# Side-chain edits in a minibinder against Brachyspira SgaB

The target is SgaB, the B component of a phosphotransferase enzyme II from Brachyspira. Its site is a largely helical surface, bordered by loop and strand residues, that mixes hydrophobic and charged side chains.

Target sequence: MLKVLVVCANGTGTSLMMKEKAQMALIKLGIENLSIDHCDMNHCKTGDYDLIFCPTSFLDSFKEAEQKGAKLIGIKNILSEEEFKQKLEESGYLDELKHK

Starting binder, 75 residues: LFLLIEFFNRVIELHMRAMAEYPHKAHEVEDATMRALDELLEIYRKYKGDEERMRREMERRYAEFRREIERILNN

The binder's first helix lies against target Met17, Glu20 and Met24, while its second runs from target Leu16 and Lys19 toward Glu32. All structures and outcomes here are computed predictions, and binding has not been measured.

## p.Tyr44Asn and p.Lys48Asn

The variant carrying p.Tyr44Asn and p.Lys48Asn is a poorer predicted binder than the start. Binder Tyr44, late in helix 2, hydrogen-bonds to target Glu32, and Lys48 in the following loop forms a salt bridge with it. Short, neutral asparagines may be unable to replace these contacts, but the variant cannot be placed reliably on the target.

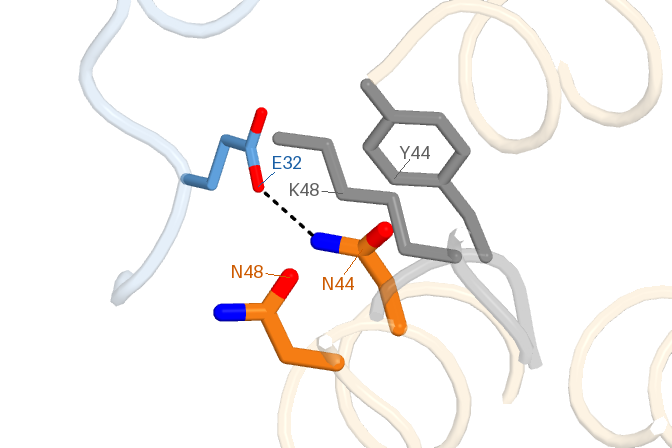
Edits p.Tyr44Asn and p.Lys48Asn beside target Glu32, with old side chains gray, new ones orange and target residues blue. Throughout, dashed lines are the polar contacts of just the one model drawn; some don't hold up in repeat predictions, and the text doesn't count them.

## p.Thr33Ala

With p.Thr33Ala, predicted binding is much stronger. Both side chains touch target Leu16 from helix 2, but with alanine, binder Ile12, His15 and Leu37 reach it too, while binder Glu30 leaves target Thr12. The smaller, helix-favoring residue probably lets both helices close around Leu16. This becomes the best design so far.

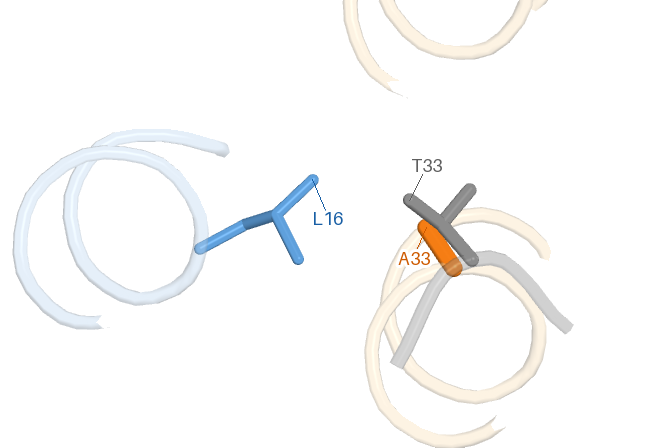
Edit p.Thr33Ala beside target Leu16.

## p.Met34Trp

Adding p.Met34Trp gives a poorer predicted binder than the best design so far. Binder Met34, in helix 2, lies among target Ser15, Leu16, Lys19 and His38. Tryptophan keeps these neighbors and adds target Asp37, so contact loss is no explanation; its rigid ring may fit less comfortably. Methionine stays.

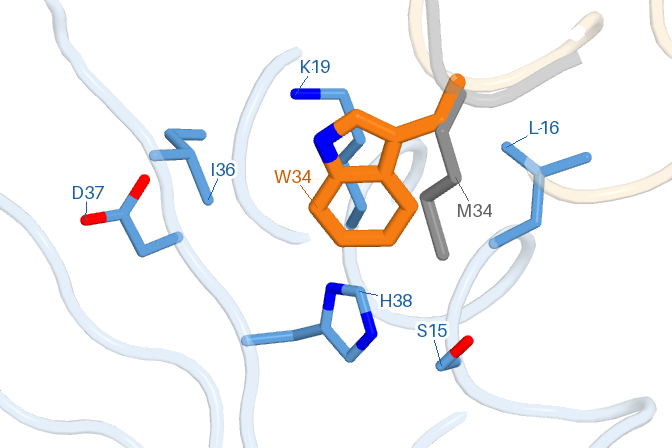
Edit p.Met34Trp among target Ser15, Leu16, Lys19, Asp37 and His38.

## p.Arg45Phe

Predicted binding is weaker with p.Arg45Phe. Binder Arg45, near the end of helix 2, donates a hydrogen bond to the backbone of target Glu32. Phenylalanine touches target Glu32, Asn33 and Leu34 but cannot make that bond, and binder Tyr44 also loses its bond to Glu32. This edge appears to suit polar groups, and arginine is retained.

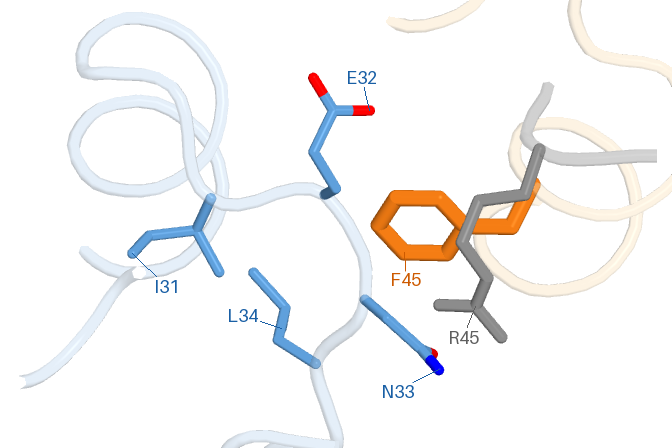
Edit p.Arg45Phe near target Glu32, Asn33 and Leu34.

## p.Leu37Glu and p.Lys48Tyr

Together, p.Leu37Glu and p.Lys48Tyr make a much poorer predicted binder. Binder Leu37, midway along helix 2, rests against target Leu16 and Glu20, where glutamate could meet charge repulsion. Tyrosine cannot reproduce the lysine's salt bridge to target Glu32. The variant's placement is too uncertain to check either explanation, and neither edit is kept.

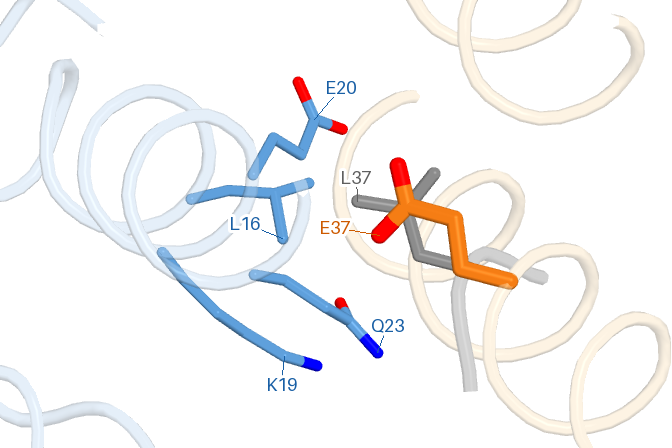
Edit p.Leu37Glu with target Leu16, Lys19, Glu20 and Gln23.

## p.Ile5Glu and p.Ile12Met

Combining p.Ile5Glu and p.Ile12Met, both in helix 1, gives a better predicted binder. Binder Glu5 preserves isoleucine's contact with target Met24 and adds a salt bridge to target Lys28, despite approaching the target's negative Glu81. Binder Met12 touches target Leu16, Met17 and Glu20, as isoleucine does. The new charge pair is a plausible cause, although the edits are not separated. Both enter the best design so far.

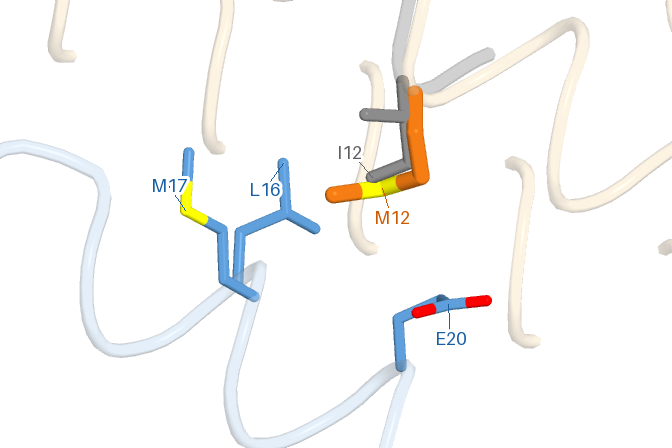
Edit p.Ile12Met against target Leu16, Met17 and Glu20.

## p.Glu5Trp

The p.Glu5Trp edit makes predicted binding much weaker. Tryptophan still meets target Met24 but gives up the salt bridge to target Lys28. That attraction seems to matter more than relief from the like charge of target Glu81, and glutamate remains.

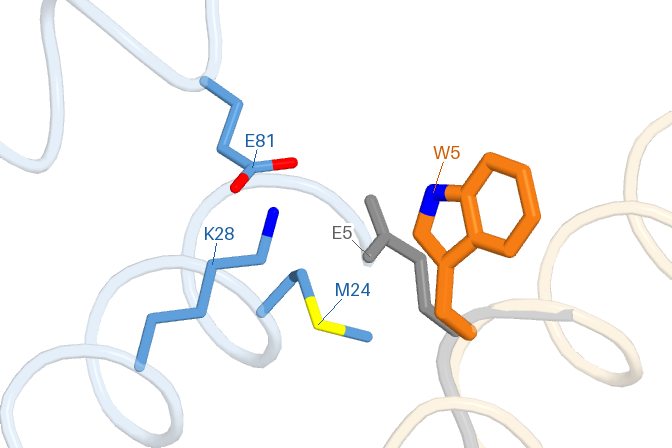
Edit p.Glu5Trp near target Met24, Lys28 and Glu81.

## p.Glu5Leu and p.Leu41Tyr

The variant with p.Glu5Leu and p.Leu41Tyr is a much poorer predicted binder. Binder Leu5 touches target Met24 and Lys28 without a charge pair. In helix 2, Tyr41 keeps leucine's contacts with target Ile27 and Leu34 and bonds to the target's Glu32 backbone, while binder Arg45 switches its bond to target Asn33. The missing salt bridge or the added bulk could be responsible; both edits are dropped.

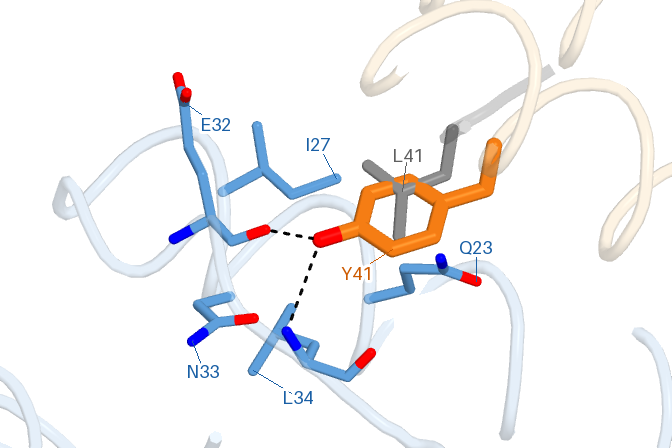
Edit p.Leu41Tyr with target Ile27, Glu32, Asn33 and Leu34.

## p.Leu37Pro and p.Tyr44Leu

Predicted binding is much weaker after p.Leu37Pro and p.Tyr44Leu. Proline keeps contact with target Glu20 and adds Leu16, but lacks a backbone amide hydrogen and may distort helix 2; binder Glu30 and Ala33 both leave target Leu16. Binder Leu44 only grazes target Glu32, without tyrosine's hydrogen bond. Neither edit goes forward.

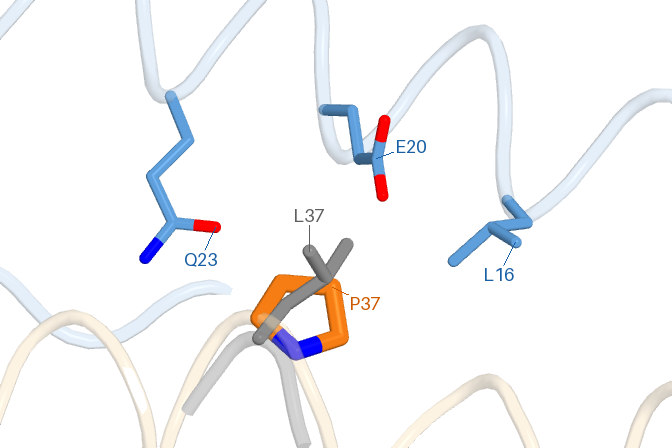
Edit p.Leu37Pro beside target Leu16, Glu20 and Gln23.

## p.Leu37Phe

On its own, p.Leu37Phe yields a much poorer predicted binder. The ring reaches target Leu16 as well as Glu20, but binder Met12 loses target Glu20 and binder Glu30 loses target Leu16. Extra bulk here probably disturbs the neighbors' fit, and leucine stays.

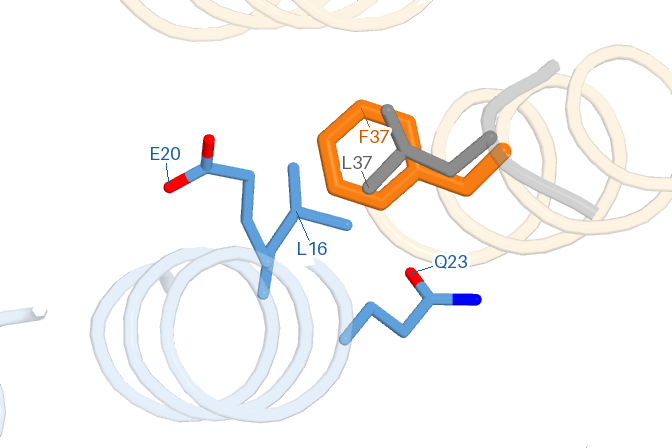
Edit p.Leu37Phe beside target Leu16, Glu20 and Gln23.

## p.Ala33Tyr and p.Lys48Arg

With p.Ala33Tyr and p.Lys48Arg, predicted binding is far weaker, and no dependable arrangement of the complex emerges. Arginine conserves the charge facing target Glu32, whereas tyrosine puts a large ring where alanine meets target Leu16. Crowding is therefore the likelier cause, though it is not isolated. The pair is set aside.

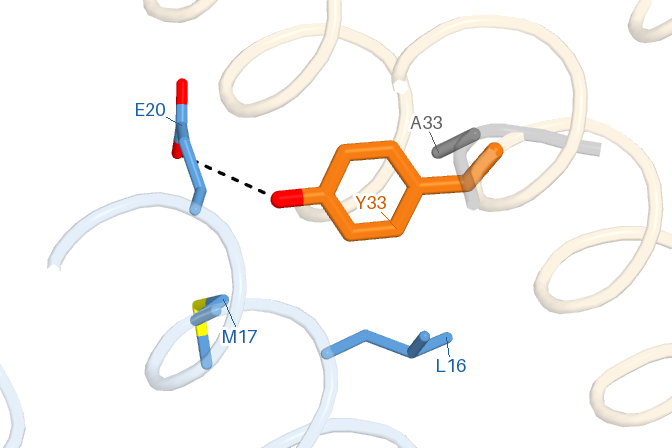
Edit p.Ala33Tyr near target Leu16, Met17 and Glu20.

## p.Glu5Lys and p.Asp38Ser

Pairing p.Glu5Lys with p.Asp38Ser produces a much poorer predicted binder. Binder Lys5 trades the bridge to target Lys28 for bridges to target Glu20 and Glu81, close to the target's positive Lys21. In helix 2, Ser38 reduces a salt bridge with target Lys19 to a hydrogen bond. The new pairings apparently fail to compensate, and both acids are retained.

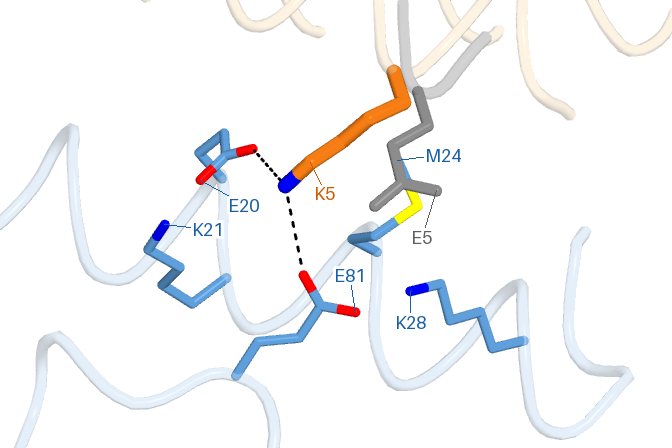
Edit p.Glu5Lys among target Glu20, Lys21, Met24, Lys28 and Glu81.

## p.Asp38Trp

Predicted binding becomes much weaker with p.Asp38Trp. Tryptophan forfeits the salt bridge to target Lys19 and merely brushes target Leu34, while binder Met34 parts from target Ser15 and Lys19. Aspartate, which stays, may help hold this stretch of helix in place.

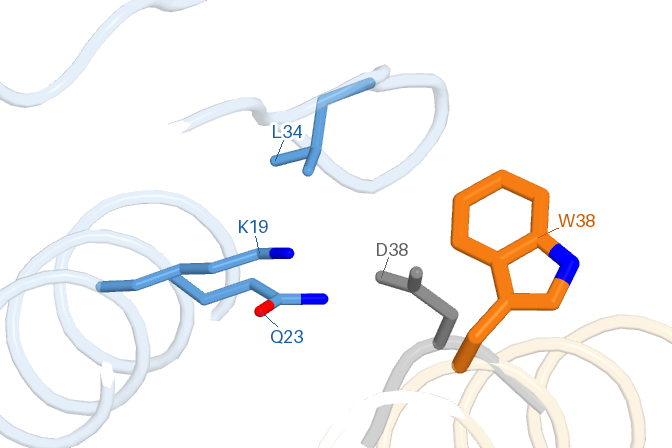
Edit p.Asp38Trp with target Lys19, Gln23 and Leu34.

## p.Asn9Asp and p.Asp38Glu

The combination of p.Asn9Asp and p.Asp38Glu is a much poorer predicted binder. Binder Asn9, in helix 1, scarcely meets target Glu20, and aspartate brings a like charge near it. Binder Glu38 maintains the bridge to target Lys19, but binder Met34 loses that lysine. Repulsion, the longer acid or both may be at fault; neither edit is adopted.

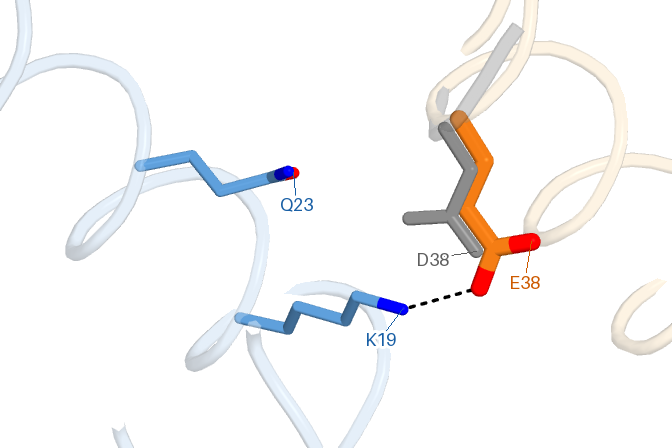
Edit p.Asp38Glu beside target Lys19 and Gln23.

## p.Glu30Met

With p.Glu30Met, predicted binding is essentially unchanged. Binder Glu30, early in helix 2, bonds to the backbone of target Gly13 and touches target Leu16; methionine contacts target Thr12 instead. This peripheral position seems tolerant, and the best design so far keeps glutamate.

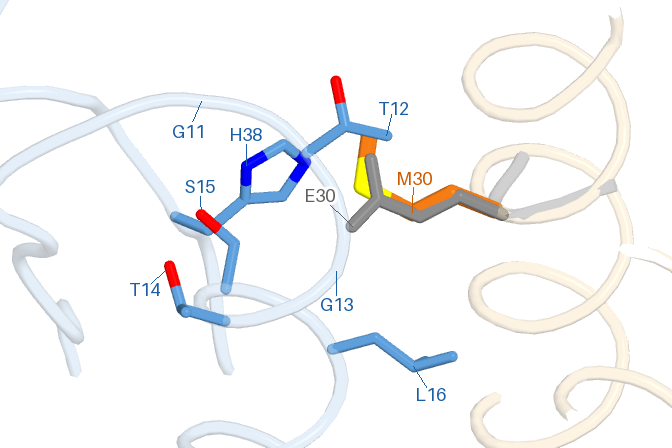
Edit p.Glu30Met near target Thr12, Gly13 and Leu16.

## p.Met34Gln

The p.Met34Gln variant is a far poorer predicted binder. Glutamine hydrogen-bonds to target His38 but gives up methionine's packing against target Ser15, Leu16, Lys19 and His38. Binder Glu30 and Ala33 also lose contacts with target Gly13 and Leu16, respectively. A polar bond seems an inadequate substitute for this packing, and methionine remains.

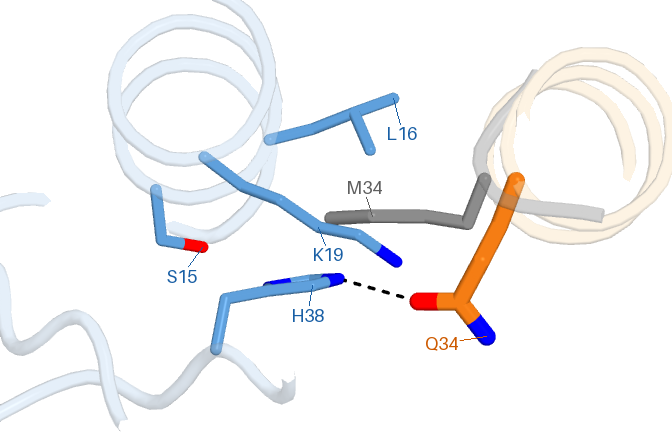
Edit p.Met34Gln among target Ser15, Leu16, Lys19 and His38.

## p.Leu41Val

Predicted binding is stronger with p.Leu41Val. Valine keeps target Ile27 and exchanges target Leu34 for Gln23. Binder Asp38 gains a hydrogen bond to that glutamine and binder Leu4 reaches target Met24, while binder Arg45 trades its backbone bond to target Glu32 for contact with Asn33. The shorter side chain may let the helices settle closer. The edit joins the best design so far.

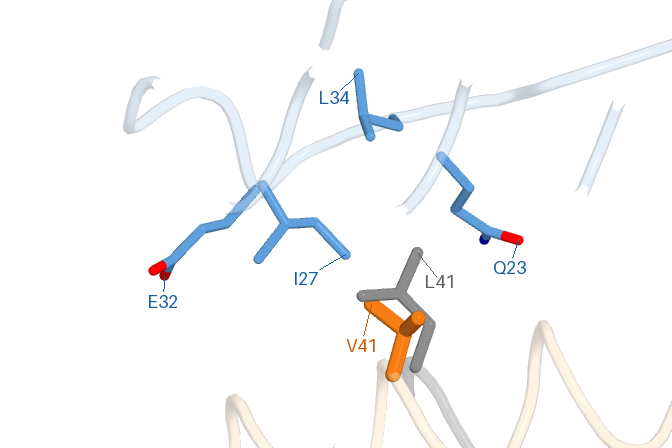
Edit p.Leu41Val with target Gln23, Ile27, Glu32 and Leu34.

## p.Asp38Tyr

Introducing p.Asp38Tyr gives a much poorer predicted binder. Aspartate engages target Lys19 and Gln23, whereas tyrosine finds no lasting partner, and binder Ala33, Met34 and Val41 each lose packing. This again suggests that a short acid suits the position, and aspartate is kept.

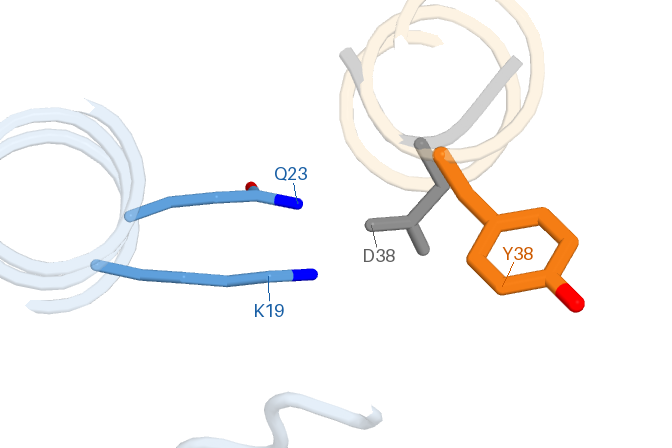
Edit p.Asp38Tyr beside target Lys19 and Gln23.

## The design with p.Ile5Glu, p.Ile12Met, p.Thr33Ala and p.Leu41Val

The best design overall carries these four edits and is a much better predicted binder than the start, with a confidently modelled interface.

Final sequence: LFLLEEFFNRVMELHMRAMAEYPHKAHEVEDAAMRALDELVEIYRKYKGDEERMRREMERRYAEFRREIERILNN

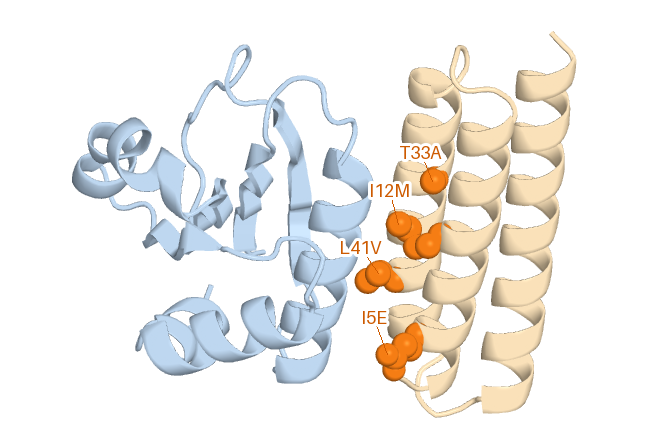
The final complex, with the target pale blue, the binder pale orange and side chains that differ from the start as orange spheres.

The predictions favor a closely fitted hydrophobic face on binder helix 2: small Ala33 against target Leu16, flexible Met34 between target Leu16 and His38, Leu37 against target Glu20, and compact Val41 against target Gln23 and Ile27. Binder Leu4, Phe8, Met12 and His15 complete the surface from helix 1, although their individual contributions are untested.

Around this center, the predictions favor complementary polar groups: binder Glu5 for target Lys28, binder Asp38 for target Lys19 and Gln23, and binder Tyr44, Arg45 and Lys48 around target Glu32. They disfavor aromatic replacements at binder positions 5, 34, 37, 38 and 45, and glutamine at 34. On the less direct evidence of paired edits, they also argue against tyrosine at 33 or 41, proline within helix 2, and new acids facing target Glu20.